# Editing a minibinder against a YadA family adhesin

The target is a YadA family autotransporter adhesin from the Burkholderia cepacia complex, or possibly one domain of it. The binding site spans a helix and neighboring strands and loops.

Target sequence: MNNIPYKVNDPGAPAPRASGNGAIAGGGGALASGDGSVALGKNATAAGNNSVAIGSGSVATDPNTVSIGAPGSERRLTNVAPAINGTDAVNLNQVDGAVASGVSQANSYTDRRIATTNSAINDVAKKAYSGIAAATALTMIPDVDLGKSIAVGVGGATFQGHAAAAIGMSARITENLKLKVGVGLSGAGNTYGGGVSYQW

The starting 80-residue minibinder: SIEGAIRGIQGVIDFARENYRDAKKRKKEVERELKDPDLDPDLRARRKQEVKDLESNMKTKKFAMKIGRAWIKMLRKKLQ

Folding the sequences together gives this model.
């Protein structure tokens, strides 16, 4: 052990113990009892097989782990490069970036769904208002008068800024029987109608 | 008067022609939009139905204009 650049400054402390097979213990009171374990620091304890306890008072009881502290005496791991592989440690910048990306994607998805819904609402409203205007235009076509056999005519209407026009005809089939048909025309579509009446 | 009836029917023909032109223009816009392979699937379905509705709308307006012109022709003969 003559040329190892390794020194412990802890006079009077208990000797380190490496009781595990192939274990390493450094520092006063350090205990590496797990097989293949490493305890480095004053009173560091590595009891798990293939465990590593780093730092004064650090405790590694689980196998195949690295502990850098103990409950209530945690350490930060700083200067962690961004993870590349699935078993790498992540740093906080990567977590923040992933959250920001996730929020951005969710917001974009939401905006597209809202735009689609608003388009559907506007289409329904246009069809409904235009239909009301077209139906109204149909009702405004004057009917055939007594003494006449056929009337042809036109009507117009507007509703909530939507205009419609209509063409139609009515016929006196008998003294008591009338028939009418027509079509209402609007920008959003067409409306058809017909009717019959008997009068006495 | 016969002249007034002709003007009224011509008004409906003019309205139908304008709506036909607007529907044709809108149909071209929608058909261009449908060429985008990344169009939202729900929106794509609605736009396909819109094209069908526009085609039906245009057909009926064309028929209504034909009827209106025939009625004007009949009314003009009564003026002779």
């Amino acid at each position: 052990m003559n040329n190892i650049p390794y020194k412990v400054n802890d006079p009077g402390a208990p000797a380190p113990r490496a009781s595990g097979n192939g274990a390493i213990a450094g520092g006063g009171g350090a205990l590496a009892s797990g097989d293949g374990s490493v305890a480095l620091g004053k009173n560091a304890t590595a009891a798990g097989n293939n465990s590593v306890a780093i730092g004064s008072g650090s405790v590694a009881t689980d196998p195949n782990t690295v502990s850098i502290g103990a409950p209530g005496s945690e350490r930060r791991l700083t200067n962690v490069a961004p993870a590349i592989n699935g078993t790498d440690a992540v740093n906080l910048n990567q977590v923040d970036g992933a959250v920001a990306s996730g929020v951005s994607q969710a917001n974009s998805y939401t905006d597209r769904r809202i735009a689609t819904t608003n388009s559907a609402i506007n289409d329904v409203a246009k069809k409904a208002y235009s239909g009301i205007a077209a139906a109204t235009a149909l009702t405004m076509i004057p009917d055939v008068d007594l003494g006449k056999s056929i009337a042809v005519g036109v009507g117009g209407a507007t509703f909530q800024g939507h205009a419609a026009a209509a063409i139609g005809m009515s016929a006196r089939i008998t003294e008591n029987l009338k028939l009418k048909v027509g079509v209402g025309l609007s920008g959003a579509g067409n409306t058809y109608g017909g009717g019959v009446s008997y009068q006495w | 008067s016969i002249e007034g009836a002709i003007r009224g029917i011509q008004g409906v023909i003019d309205f139908a022609r304008e709506n036909y032109r607007d529907a044709k223009k809108r149909k071209k816009e929608v058909e261009r939009e449908l060429k985008d392979p990344d169009l939202d699937p729900d929106l794509r379905a609605r736009r396909k139905q819109e094209v069908k509705d526009l085609e039906s709308n245009m057909k009926t307006k064309k028929f209504a204009m034909k009827i209106g012109r025939a009625w004007i022709k009949m009314l003009r003969k009564k003026l002779q």

All structures and binding changes here are computed predictions, unconfirmed by measurement. Each variant is built on and compared with the reference, the best design so far.

## p.Ala16Val, p.Arg46Lys and p.Arg47Val

True or false: these edits are predicted to favor binding. False; they disfavor it.

Val16 gains packing against target Leu185, but binder Phe15 loses it. Lys46 keeps neither arginine's salt bridge to target Asp123 nor its packing on Ala120, and Val47 makes no lasting contact. The losses plausibly outweigh the gains.

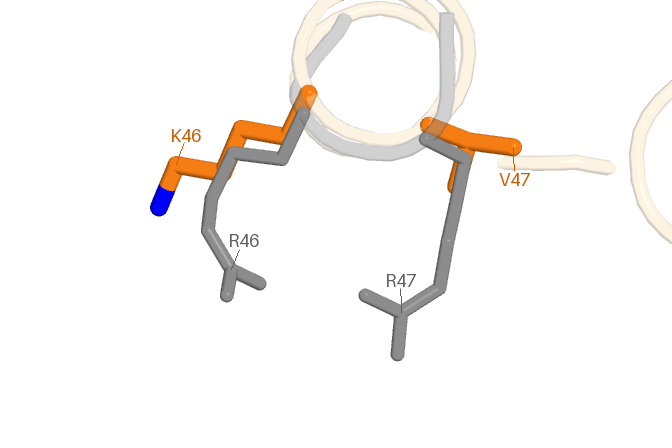
p.Arg46Lys and p.Arg47Val, with the old binder overlaid on the new pose: old side chains are gray, new ones orange, and target residues (none close enough here) blue. Throughout, dashed lines are the polar contacts of just the one model drawn; the discussion ignores those that don't recur across predictions.

## p.Asn19Gln and p.Lys61Tyr

For predicted binding, is this variant an upgrade or a downgrade? Neither; a sideways move.

Gln19 gains a hydrogen bond to the backbone of target Gly187. Tyr61 keeps lysine's bond to the backbone of target Ser186 but drops the one to Asn190, so the changes may cancel.

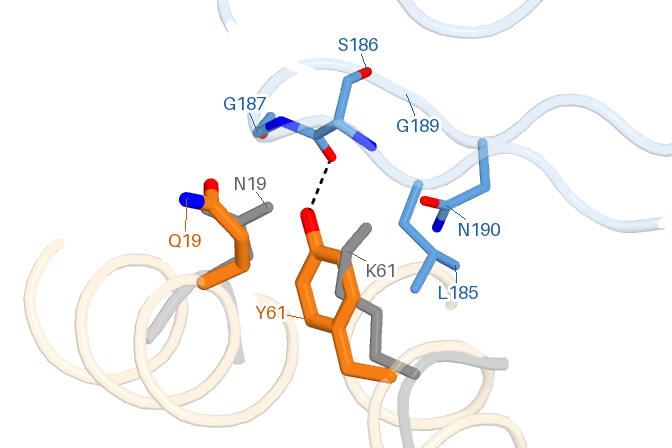
p.Lys61Tyr and p.Asn19Gln with target Ser186, Gly187 and Asn190.

## p.Val12Thr and p.Phe15Leu

Is this variant expected to bind less well than the reference? Yes, far less well.

Val12 rests against target Val154 and Ala165, while Phe15 covers Ala163 through Ala165, Leu185 and Ser186. The variant cannot be placed reliably. Adding polarity and removing the ring probably spoil this largely nonpolar fit.

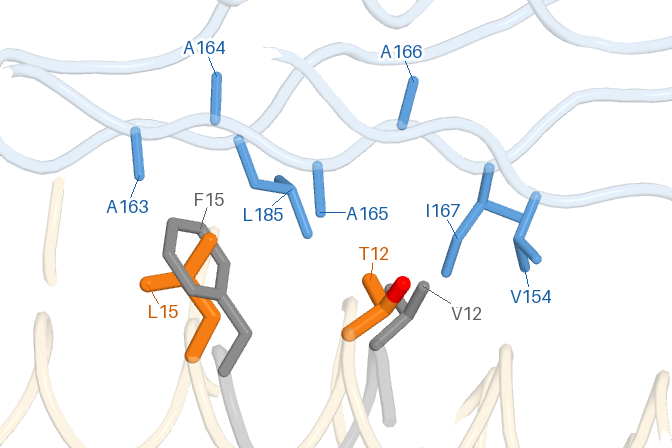
p.Phe15Leu and p.Val12Thr with target Val154, Ala165 and Leu185.

## p.Ile67Leu

True or false: this edit improves predicted binding. False; binding is essentially unaffected.

Ile67 only grazes target Ile167, and Leu67 has no stable contact, so there seems little to lose.

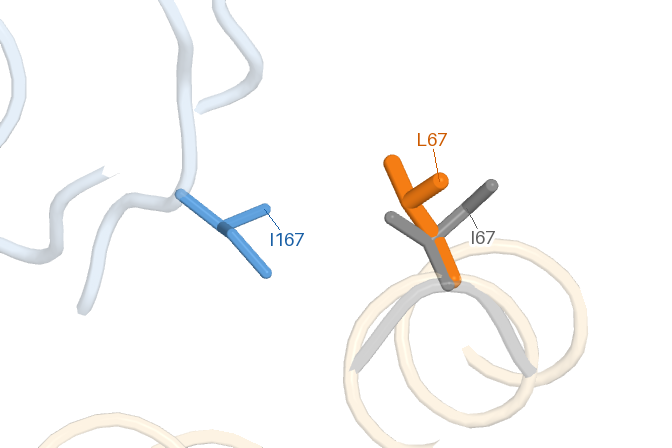
p.Ile67Leu beside target Ile167.

## p.Thr60Met and p.Trp71Phe

Is this pair a predicted upgrade or downgrade? A downgrade.

Met60 still lies against target Asn190 and Tyr192 but, lacking threonine's hydroxyl, loses the hydrogen bond to Tyr192. The smaller Phe71 retains target Val152 and Ile167 but loses Gly168. Either loss could matter.

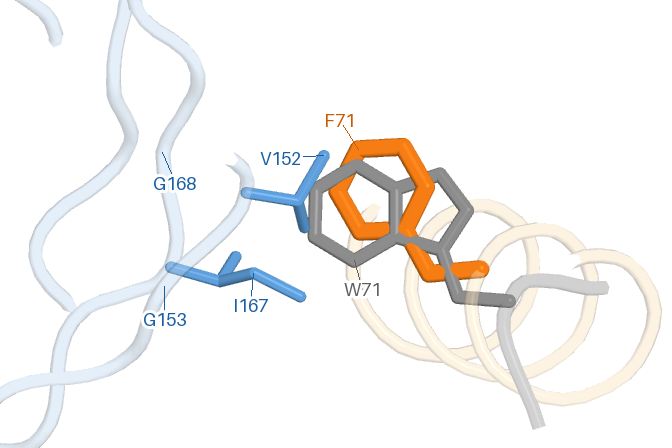
p.Trp71Phe with target Val152, Ile167 and Gly168.

## p.Asn19Asp

Does this variant bind less well in the prediction? Yes, less well.

Both side chains only brush target Ser186 and Gly187, so contacts do not explain the drop. A negative charge may be unwelcome near backbone carbonyls.

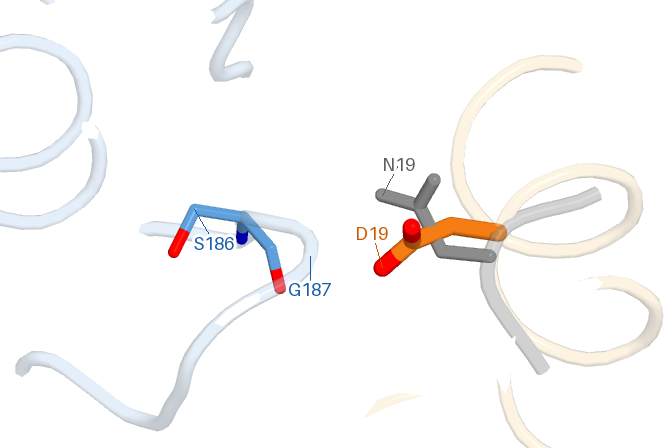
p.Asn19Asp beside target Ser186 and Gly187.

## p.Arg46Leu

True or false: this edit is expected to favor binding. True, and the variant becomes the reference.

Leu46, on the binder's second helix, keeps the packing on target Ala120 and gives up the salt bridge to Asp123. In this design, binder Arg47 pairs with that aspartate instead. Leucine may suit the small nonpolar alanine while its neighbor handles the charge.

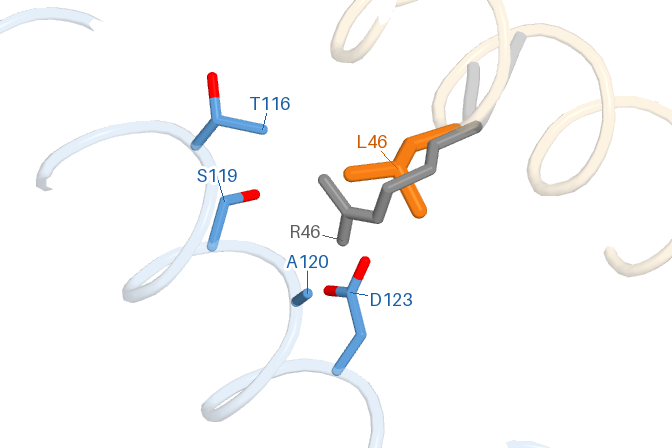
p.Arg46Leu with target Thr116, Ser119, Ala120 and Asp123.

## p.Lys66Arg

For computed binding, is this an upgrade or a downgrade? Neither.

The positive charge is preserved, and neither side chain holds a contact with the target.

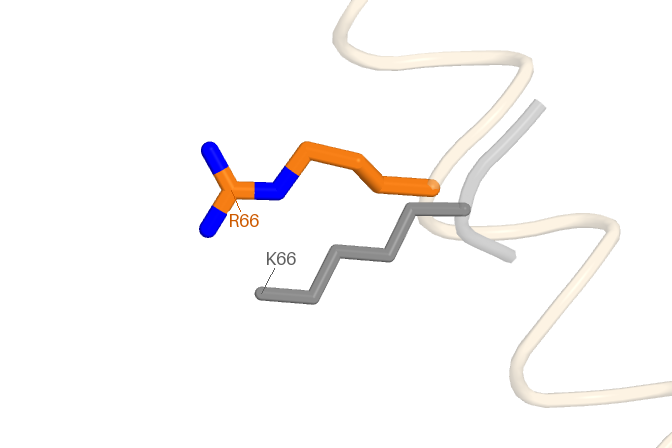
p.Lys66Arg, with no target residue near enough to draw.

## p.Ile9Trp

Is this variant predicted to bind less well? No, about as well.

Ile9 skims target Val154, whereas the large Trp9 presses against Val152, Val154 and Ile167. However, binder Val12, Thr60 and Trp71 each lose an existing contact, which may offset the gain.

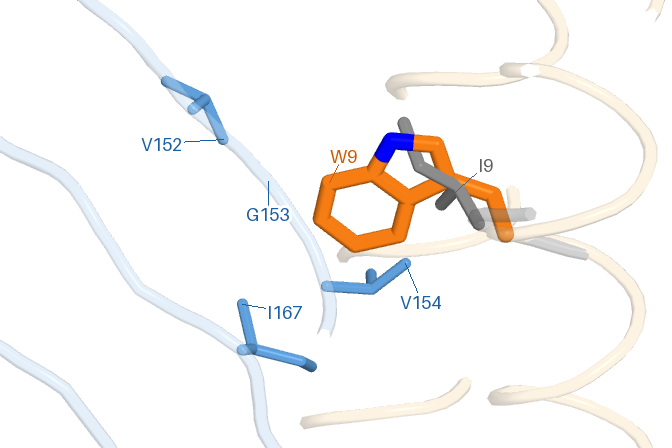
p.Ile9Trp with target Val152, Val154 and Ile167.

## p.Asp53Glu and p.Lys61Val

True or false: these edits help modelled binding. False; they strongly disfavor it.

Glu53 preserves the salt bridge to target Lys127. Short, nonpolar Val61 loses lysine's hydrogen bonds to target Ser186 and Asn190 and most of its contact with Leu185. Binder Asn57 also loses its bond to target Gly187. Position 61 is the likelier cause, though it is not tested alone.

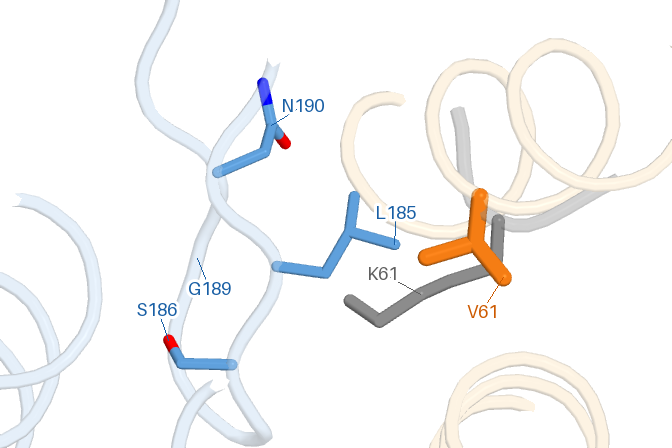
p.Lys61Val with target Leu185, Ser186 and Asn190.

## p.Phe15Ser and p.Arg47Tyr

Is this variant an upgrade or a downgrade in predicted binding? A large downgrade.

No dependable bound arrangement emerges. Serine is probably too small to replace Phe15 on the target's strands. Tyrosine lacks the charge with which Arg47, also hydrogen-bonded to target Ser119, pairs with Asp123.

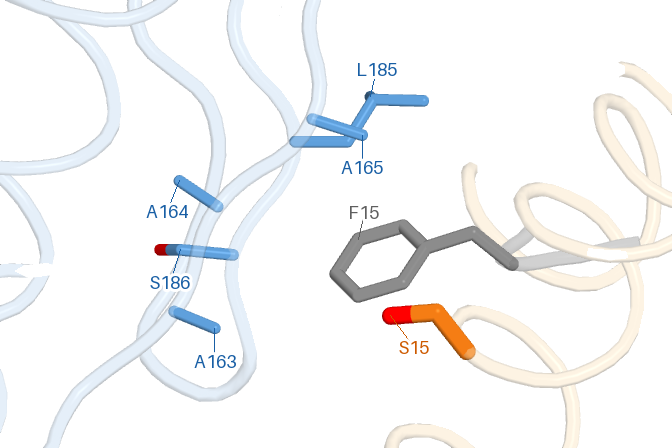
p.Phe15Ser with target Ala163 through Ala165, Leu185 and Ser186.

## p.Leu43Arg and p.Ala64Glu

Is binding expected to be weaker than the reference's? Yes, much weaker.

Leu43 lightly touches target Thr116 and Ser119, and Ala64 nestles against target Leu185. The variant's placement is uncertain, but forcing a larger, charged glutamate against that leucine could be costly.

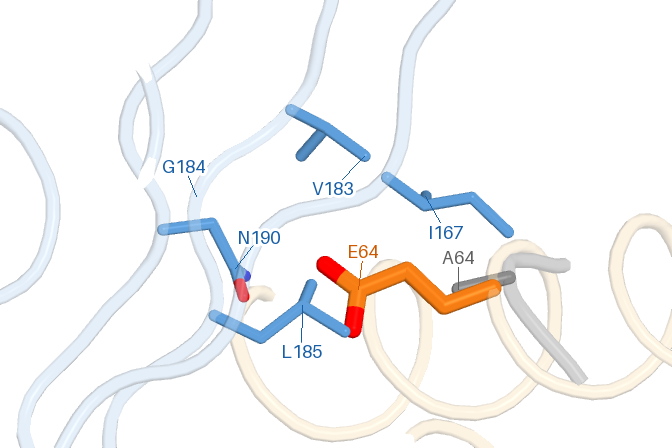
p.Ala64Glu overlaid on the earlier design's pose, with target Ile167, Val183 and Leu185.

## p.Leu46Tyr and p.Gly68Ser

True or false: this pair strengthens predicted binding. False; it stays about level.

Tyr46 trades packing on target Ala120 for packing and a hydrogen bond with Asp123, while binder Arg47 loses its salt bridge there, perhaps an even exchange. Ser68, like glycine, scarcely reaches target Ile167.

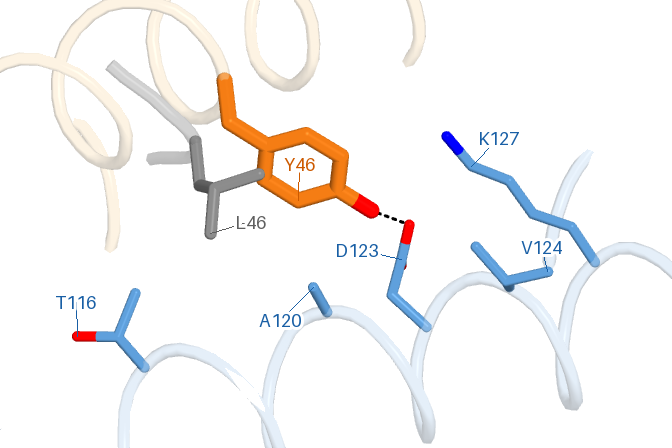
p.Leu46Tyr with target Ala120, Asp123 and Lys127.

## p.Phe15Met, p.Leu46Pro and p.Ile67Val

For modelled binding, an upgrade or a downgrade? A steep downgrade.

The complex is too uncertain to read new contacts from. Met15 lacks the ring that covers the target's strands, and Pro46 may distort the helix facing target Ala120. Val67 shortens a side chain already marginal at target Ile167.

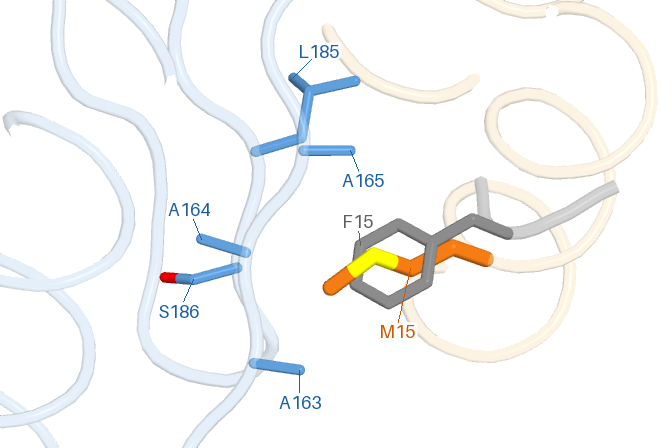
p.Phe15Met with target Ala163 through Ala165 and Leu185.

## p.Leu43Met, p.Lys52Leu and p.Trp71Phe

Is this variant predicted to bind less well? No, it binds better, and all three edits join the reference.

Flexible Met43 settles against target Thr116 and Ser119, which leucine only grazes. Phe71 keeps tryptophan's contacts with target Val152, Ile167 and Gly168 and adds Met169. Position 52 has no lasting contact either way. Elsewhere, binder Ile9 and Phe63 gain packing on target Val154 and Tyr192, respectively.

Broader packing may explain the gain, but no single edit can claim it, and p.Trp71Phe also appears in the downgrade with p.Thr60Met.

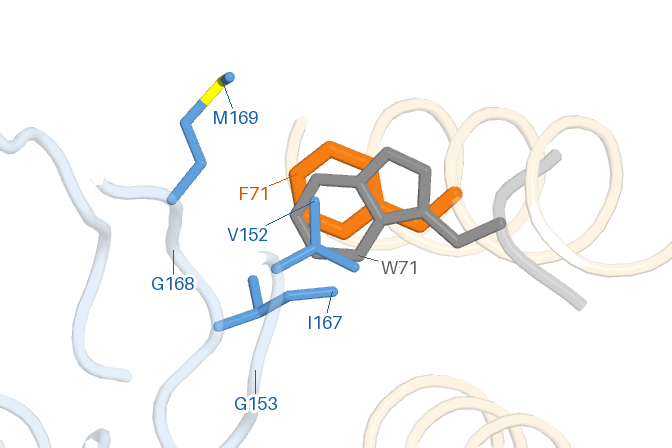
p.Trp71Phe with target Val152, Ile167, Gly168 and Met169.

## p.Ala5Thr and p.Gly8Gln

True or false: these edits favor computed binding. True, and both are kept.

Position 5 still makes no stable contact, and Gln8, like glycine, only skims target Val154. Contacts leave the gain unexplained, though replacing glycine may steady the binder's first helix.

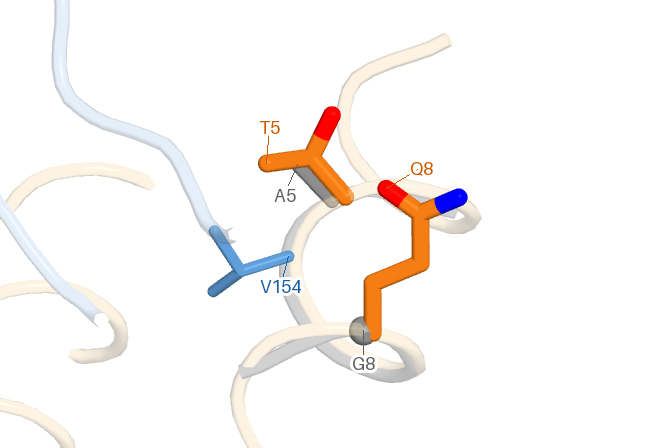
p.Gly8Gln and p.Ala5Thr with target Val154.

## What this target wants from a binder

The best design carries p.Ala5Thr, p.Gly8Gln, p.Leu43Met, p.Arg46Leu, p.Lys52Leu and p.Trp71Phe. It is predicted to bind far better than the start, with a confidently modelled interface.

Final sequence: SIEGTIRQIQGVIDFARENYRDAKKRKKEVERELKDPDLDPDMRALRKQEVLDLESNMKTKKFAMKIGRAFIKMLRKKLQ

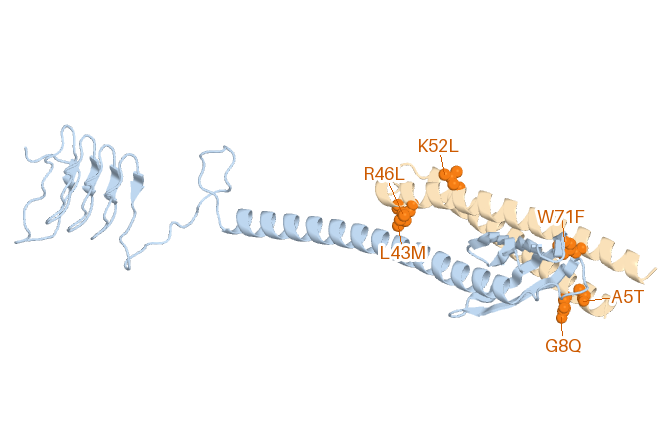
The final complex, with the target pale blue, the binder pale orange and side chains that differ from the start as orange spheres.

On the target's strands, the predictions favor nonpolar cover from the binder: Val12, an aromatic ring at 15, a small Ala64 and an aromatic at 71. Nearby, they favor hydrogen-bonding side chains, with binder Asn57, Thr60 and Lys61 engaging target Ser186, Gly187, Asn190 and Tyr192.

Along the target's helix, they favor hydrophobic binder Met43 and Leu46 amid complementary charges. Binder Asp40 and Asp42 meet target Arg113, binder Arg47 meets target Asp123, and binder Asp53 meets target Lys127.

The predictions argue against aspartate at binder position 19. They also caution against replacing Phe15, shortening Lys61, charging position 64 or putting proline at 46, although each of these appears only alongside other edits.